# Mutating a nanobody against serine–tRNA ligase

The target was serine–tRNA ligase, or a portion of it, with the sequence: MGVVPDDVIKEKDEEIAKLIKEIGGLVAELRKVSEESQRLELINKITEKERDLRAVRQAKGRLCAVLPKVQKLW

The starting nanobody, numbered sequentially rather than by an antibody scheme, was: ELQLVESGGGLVQAGGSLTVSCAASGFSLSGASMHWSRQAPGKERELVATILASGITVYADTVKGRFTISRDNAKNTLYLQMNSLKPEDTAMYYCARHQPGRGGGFYWGQGTQVTVSG

Folding the sequences together gives this model.
Amino acid sequence: MGVVPDDVIKEKDEEIAKLIKEIGGLVAELRKVSEESQRLELINKITEKERDLRAVRQAKGRLCAVLPKVQKLW
Amino acid sequence: ELQLVESGGGLVQAGGSLTVSCAASGFSLSGASMHWSRQAPGKERELVATILASGITVYADTVKGRFTISRDNAKNTLYLQMNSLKPEDTAMYYCARHQPGRGGGFYWGQGTQVTVSG
């Protein structure tokens, strides 16, 4: 009886893809902006999303580590 | 106990090149977004280069094509290579790490002076 079904891993992959896309959009915006306060605001948003992305990747990694091939102990 | 120590500044002739360095301790550069800012006397501070944790680089228009930000994770050191220097590049150059979230803002060192004569 697995603790982590494939649907949960797929949901993590979808969240990762969404965050990557959002970061890409913010970077594209940052490249267009020259006003310092606007640049700092964009960098803050990008940095927060990079932290979120790292957290989701770590969560996925832990789920993959406990995803059982081991239903032989039932 | 974050520490950022800039070095490598000096006097250089217009058209010349200079690389400034920033030694980091208390955190790993490989997981951080790092920046170079500069401030000339009587002017506002300008964010000139950014390297994101992903390795993506972004530059201010004033330095695009002339400056290159990079890092060496083994030495935990950030670099700014400055080419085709102009007198208007004269400034104190600061290495910075951005603290995400609340009102953390930028943490930066004491800077290193770059003076471009011409």

All structures and changes in binding described here were predicted by a computational model, and none was measured.

1. Binder Pro100, in CDR3, was mutated to Tyr, and the change was predicted to be neutral. The proline had rested against target Thr47 and Arg51, whereas the tyrosine kept only Thr47. Elsewhere, binder Asp61 gained a hydrogen bond to target Ser34. The larger aromatic side chain apparently found no extra surface to use, and the starting sequence remained the working design.

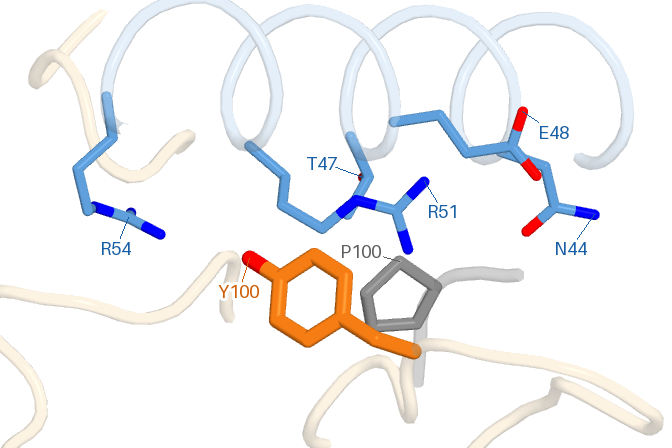
Binder Pro100 to Tyr, with the old side chain in gray, the new one in orange, and target Asn44, Thr47, Glu48, Arg51 and Arg54 in blue. Dashes in these pictures mark polar contacts in a single prediction; the text counts only contacts that most of the models share.

2. Mutating binder Pro100 to Ala left predicted affinity about the same. Alanine lay against target Thr47 and Glu48, and a backbone hydrogen bond to target Arg51 replaced the proline's packing there. Binder His98 also picked up target Ile43. The rigid proline ring therefore seemed dispensable, but removing it offered no advantage, and the mutation was not kept.

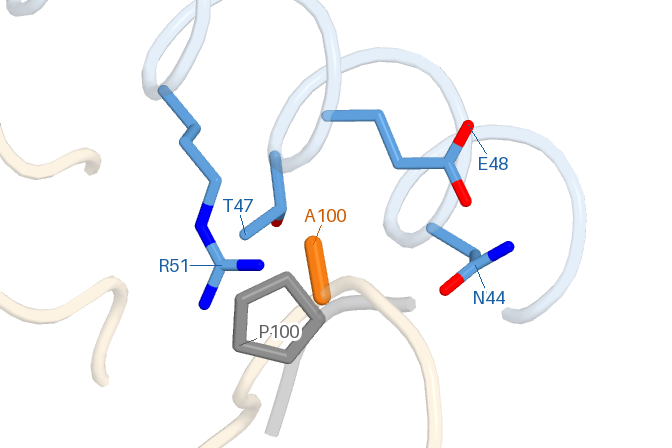
Binder Pro100 to Ala, beside target Asn44, Thr47, Glu48 and Arg51.

3. The CDR3 mutant His98 to Gln performed on a par with the working design in silico. Glutamine preserved the histidine's contacts with target Asn44 and Thr47, including the hydrogen bond to Asn44, and added one to Thr47. Binder Ser54 gained a hydrogen bond to target Glu50, but binder Gly31 and Pro100 lost their contacts with target Arg54 and Arg51, respectively. Gains and losses may have cancelled, and His98 was retained.

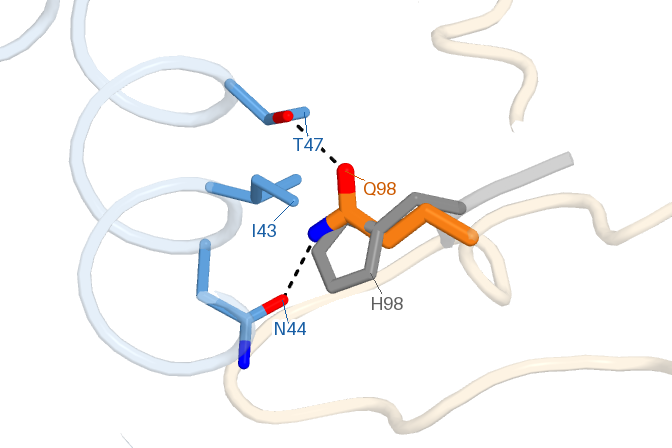
Binder His98 to Gln, with target Ile43, Asn44 and Thr47.

4. In CDR2, the mutation Ile56 to Thr made no appreciable difference to the modelled interaction. Both side chains only grazed target Val27 and Arg31. With so little contact, exchanging a hydrophobic residue for a smaller, polar one probably had little to disturb. Ile56 stayed.

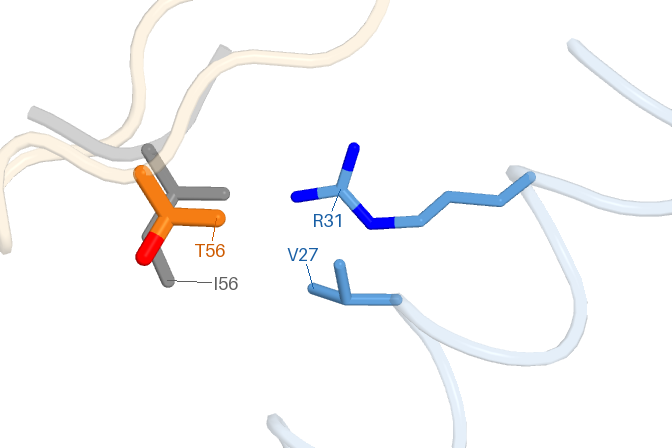
Binder Ile56 to Thr, near target Val27 and Arg31.

5. Binder Val58, also in CDR2, was mutated to Trp, and predicted binding was weaker. Valine had sat against Leu30 on a target helix, while the mutant could not be placed reliably on the target. The bulky indole may have been too large for a site that accommodated valine, although there were no dependable new contacts to confirm this. The mutant was set aside.

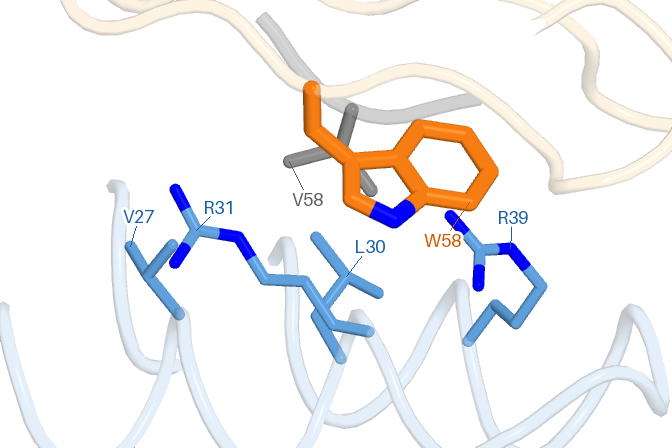
Binder Val58 to Trp, with target Val27, Leu30, Arg31 and Arg39.

6. The CDR1 mutation His35 to Arg was predicted to be deleterious. Histidine had leaned on target Ile43, and with arginine the model found no trustworthy arrangement of the complex. A long, charged side chain is generally costly to bury against a hydrophobic residue, which offered a plausible but untested explanation. His35 was kept.

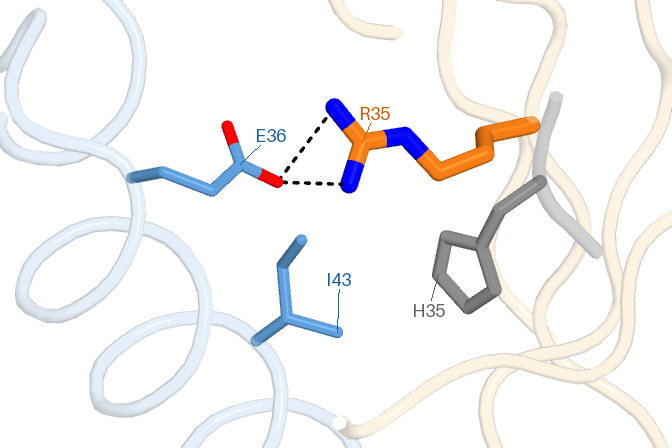
Binder His35 to Arg, near target Glu36 and Ile43.

7. With binder Pro100 mutated to Thr, predicted binding was essentially unchanged. Threonine touched target Thr47 but not Arg51. The backbone hydrogen bond from binder Gly31 to target Arg54 also disappeared, as did the contact between framework Leu47 and target Ile43, without evident cost. Tyr, Ala and Thr had all been tolerated, suggesting that position 100 was permissive, and the proline remained.

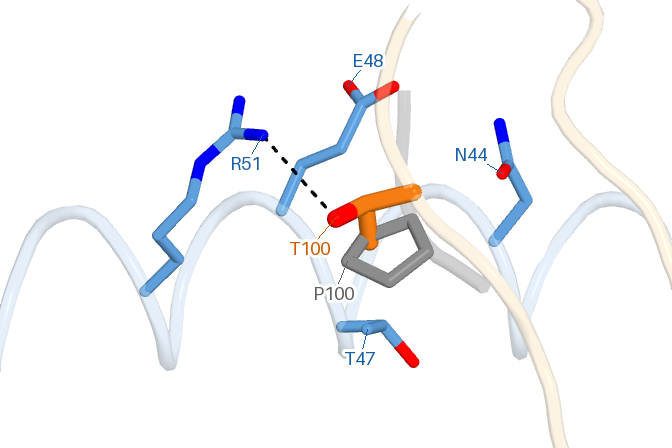
Binder Pro100 to Thr, alongside target Asn44, Thr47, Glu48 and Arg51.

8. The CDR1 mutant Ser33 to Leu underperformed the working design in silico. Serine had formed a hydrogen bond with target Glu50, whereas the mutant's position on the target was uncertain. Leucine has no hydroxyl and takes up more room, so lost hydrogen bonding, crowding or both could have been responsible. The mutation was discarded.

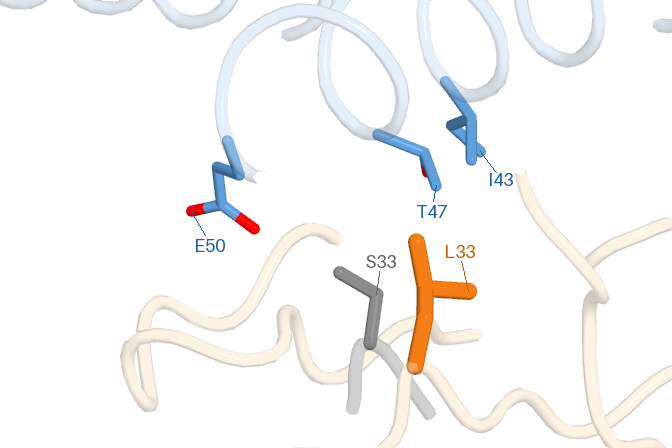
Binder Ser33 to Leu, with target Ile43, Thr47 and Glu50.

9. Binder Leu52, in CDR2, was mutated to Phe, and predicted affinity increased greatly. Leucine had reached only target Ile46, but phenylalanine lay against Leu30, Ile43, Ile46 and Glu50. Its broad, nonpolar ring probably filled a largely hydrophobic patch between the target helices that leucine had covered only in part. Binder Ser33 meanwhile moved its hydrogen bond from target Glu50 to Thr47 and settled against that threonine, and binder Leu47 gained a backbone hydrogen bond to target Arg39. This mutant became the working design.

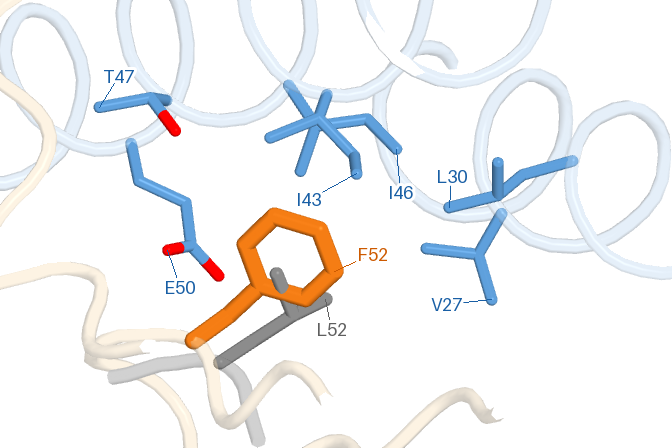
Binder Leu52 to Phe, among target Val27, Leu30, Ile43, Ile46, Thr47 and Glu50.

10. Two CDR1 mutations, Leu29 to Val and Gly31 to Leu, were made together, and the modelled interaction got stronger. Binder residue 29 had no persistent contact with the target in either form. Gly31 had made a backbone hydrogen bond to target Arg54, and Leu31 now laid a side chain against that arginine, whose aliphatic stem can suit a nonpolar partner. Binder His35 regained contact with target Ile43, and binder Gly101 formed backbone hydrogen bonds to target Asn44 and Glu48, while binder Leu47 lost its bond to target Arg39. Leu31 had the more visible role, but neither mutation was tested alone, so the credit belonged to the pair. Both joined Phe52 in the working design.

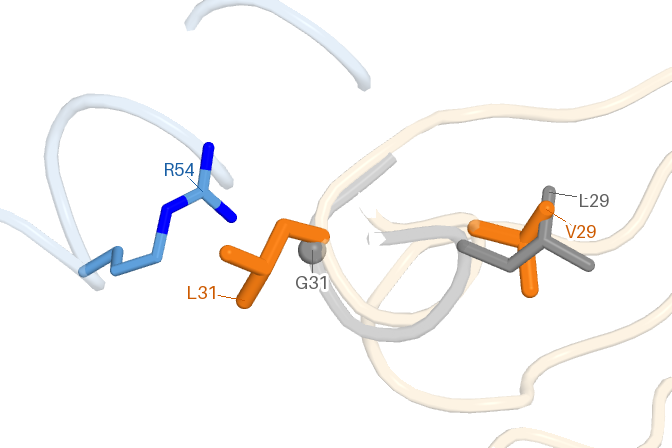
Binder Gly31 to Leu and Leu29 to Val, with target Arg54.

11. When Phe52 to Leu was combined with Ser54 to Gly in CDR2, predicted affinity decreased sharply. Leucine again touched only target Ile46, giving up Leu30, Ile43 and Glu50. Glycine replaced the serine's side-chain hydrogen bond to target Glu50 with a backbone one. Binder Ser33 lost its hold on target Thr47 and binder Leu31 no longer rested on target Arg54, although binder His98 gained a hydrogen bond to target Thr47. Given mutant 9, removal of the ring was a likely cause, but a contribution from Gly54 could not be excluded. Neither mutation was kept.

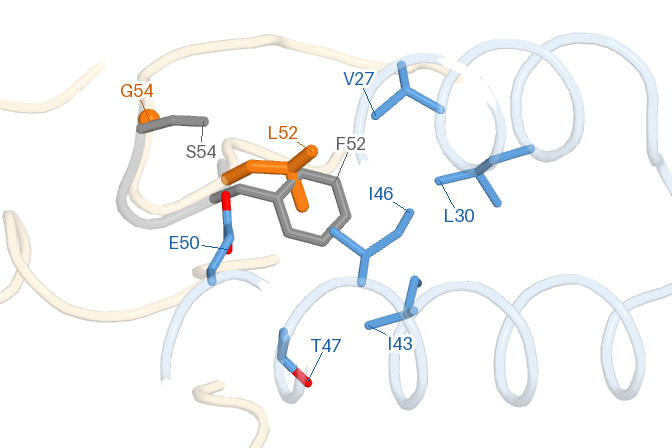
Binder Phe52 to Leu and Ser54 to Gly, with target Val27, Leu30, Ile43, Ile46, Thr47 and Glu50.

12. Mutating binder His35 to Trp gave weaker predicted binding. Tryptophan maintained the contact with target Ile43 and extended to Leu40. In addition, binder Thr50 met target Ile43, and binder Ser54 made a backbone hydrogen bond to target Glu50. In CDR3, however, His98 lost target Ile43 and Gly101 lost its backbone bond to target Asn44. The larger ring may have nudged that loop aside, costing more than the new contacts returned. The working design kept His35.

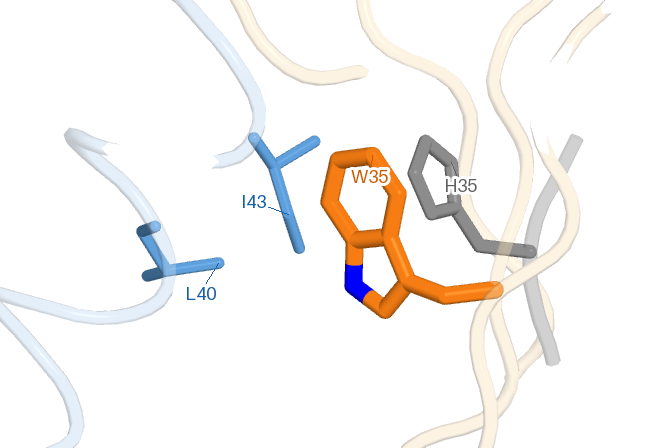
Binder His35 to Trp, beside target Leu40 and Ile43.

13. The binder mutation Phe52 to Val was predicted to be strongly deleterious. Valine touched target Val27 but none of the ring's former partners, Leu30, Ile43, Ile46 and Glu50. Binder Ser33 switched from target Thr47 back to Glu50, binder Ser54 lost its hydrogen bond to that glutamate, and binder His98 gained one to target Thr47. This single mutation suggested that hydrophobicity alone was insufficient at position 52, and that the side chain also needed the size and shape to span the patch. Phe52 was retained.

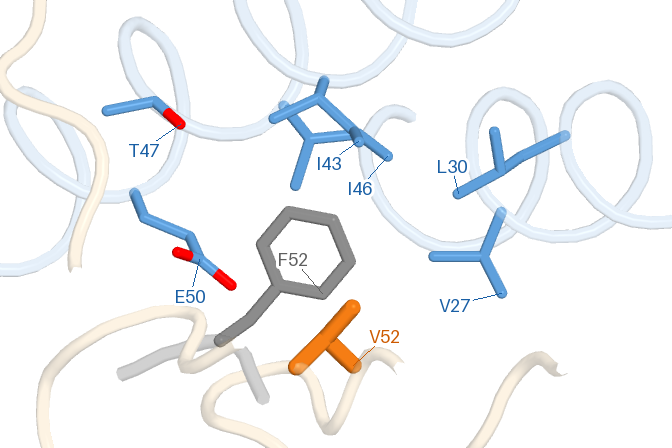
Binder Phe52 to Val, among target Val27, Leu30, Ile43, Ile46, Thr47 and Glu50.

14. A binder carrying both His35 to Trp and Ser54 to Arg underperformed by a wide margin in silico. Trp35 again reached target Leu40 as well as Ile43. The new arginine lay along target Glu50 and Leu53, but it lacked the serine's hydrogen bond to Glu50 and brought a positive charge close to target Arg57. Binder Leu47 and Thr50 gained contacts with target Arg39 and Ile43, respectively, while binder His98 lost target Ile43 and binder Gly101 lost its bonds to target Asn44 and Glu48. Because Trp35 alone had cost less, the arginine appeared to add a penalty, plausibly through charge repulsion and the missing hydrogen bond. The pair was dropped.

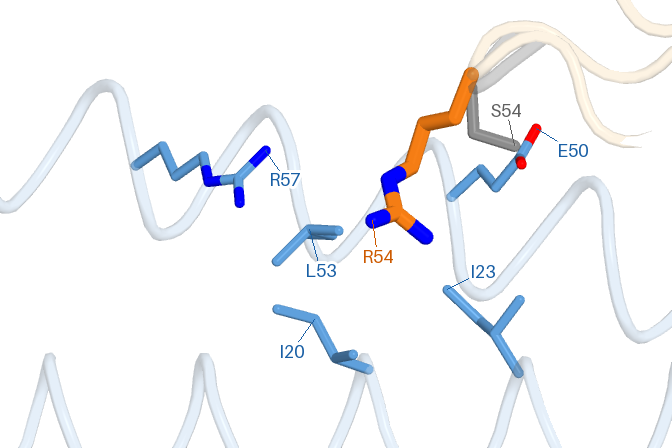
Binder Ser54 to Arg, with target Ile20, Ile23, Glu50, Leu53 and Arg57.

15. The CDR3 mutation Gly104 to Tyr was predicted to be beneficial. Glycine had made no lasting contact with the target, whereas tyrosine lay across target Leu40, Glu41 and Asn44, which span about one helical turn. Binder Leu47 also closed against target Glu36 and Leu40, and binder Thr50 against target Ile43. The ring seemed to cover available surface without displacing existing contacts, and Tyr104 was added to the working design.

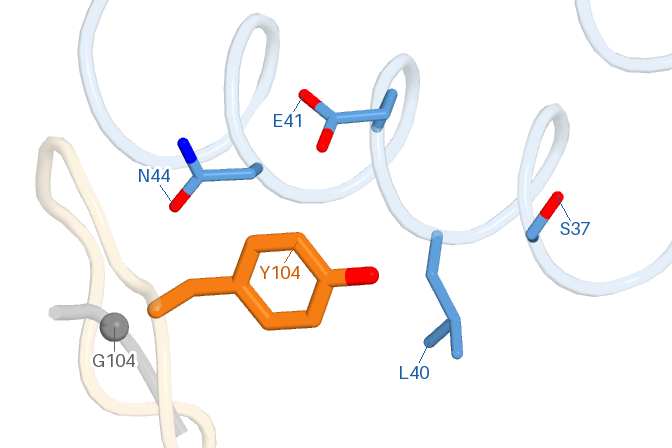
Binder Gly104 to Tyr, next to target Ser37, Leu40, Glu41 and Asn44.

16. With the CDR2 mutations Phe52 to Tyr and Ser54 to Asn, the modelled interaction got much weaker. Phe52 had covered target Leu30, Ile43, Ile46 and Glu50, and binder Ser54 had bonded to that glutamate through both backbone and side chain. No reliable complex emerged for the mutant. The tyrosine hydroxyl may have been poorly accommodated in the hydrophobic patch, or asparagine may have upset the hydrogen bonding, but the two effects could not be separated. Neither mutation was adopted.

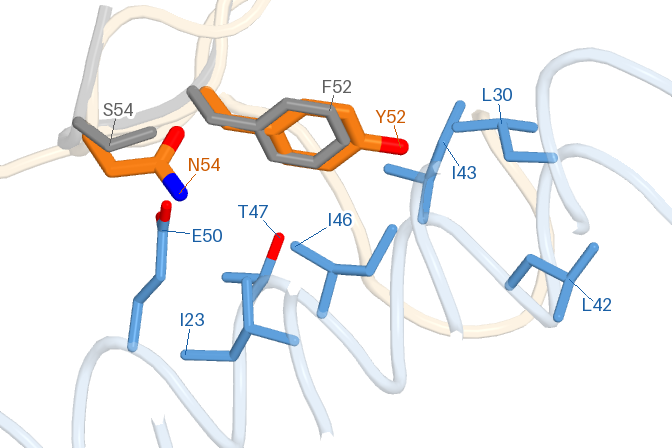
Binder Phe52 to Tyr and Ser54 to Asn, overlaid on the earlier design's pose, with target Ile23, Leu30, Leu42, Ile43, Ile46, Thr47 and Glu50.

The best design overall was mutant 15, which carried Leu29 to Val, Gly31 to Leu, Leu52 to Phe and Gly104 to Tyr. Its predicted binding was far stronger than that of the starting nanobody, and its interface was modelled with confidence.

Its sequence was: ELQLVESGGGLVQAGGSLTVSCAASGFSVSLASMHWSRQAPGKERELVATIFASGITVYADTVKGRFTISRDNAKNTLYLQMNSLKPEDTAMYYCARHQPGRGYGFYWGQGTQVTVSG

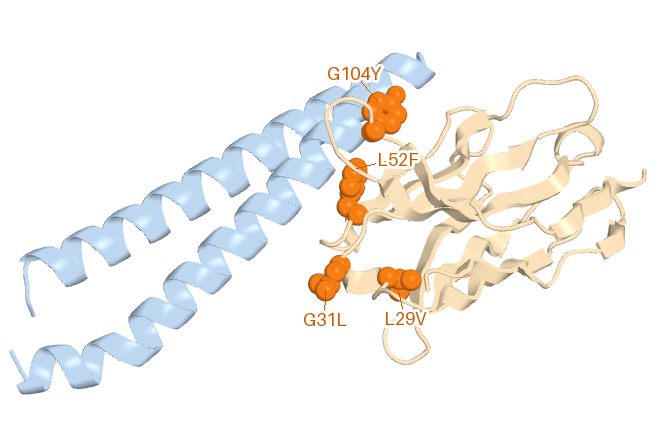
The whole final complex, with the target in pale blue, the binder in pale orange and the side chains that differ from the start as orange spheres.

For this target, the predictions favored above all a nonpolar aromatic ring at binder position 52, where Phe spanned target Leu30, Ile43, Ile46 and Glu50. They also favored Tyr at binder position 104, against target Leu40, Glu41 and Asn44, and the aliphatic pair Val29 and Leu31, with the leucine beside target Arg54. Around these, they supported keeping small hydrogen-bonding residues, binder Ser33 for target Thr47 and binder Ser54 for target Glu50, along with moderately sized ones, binder His35 on target Ile43 and binder Val58 on target Leu30. Binder positions 56, 98 and 100 tolerated the substitutions tried in the starting sequence. The predictions argued against smaller aliphatic residues at binder position 52, Leu at 33, Arg or Trp at 35 and Trp at 58. On the less direct evidence of double mutants, they also disfavored a positive charge at 54 and the combination of Tyr52 with Asn54.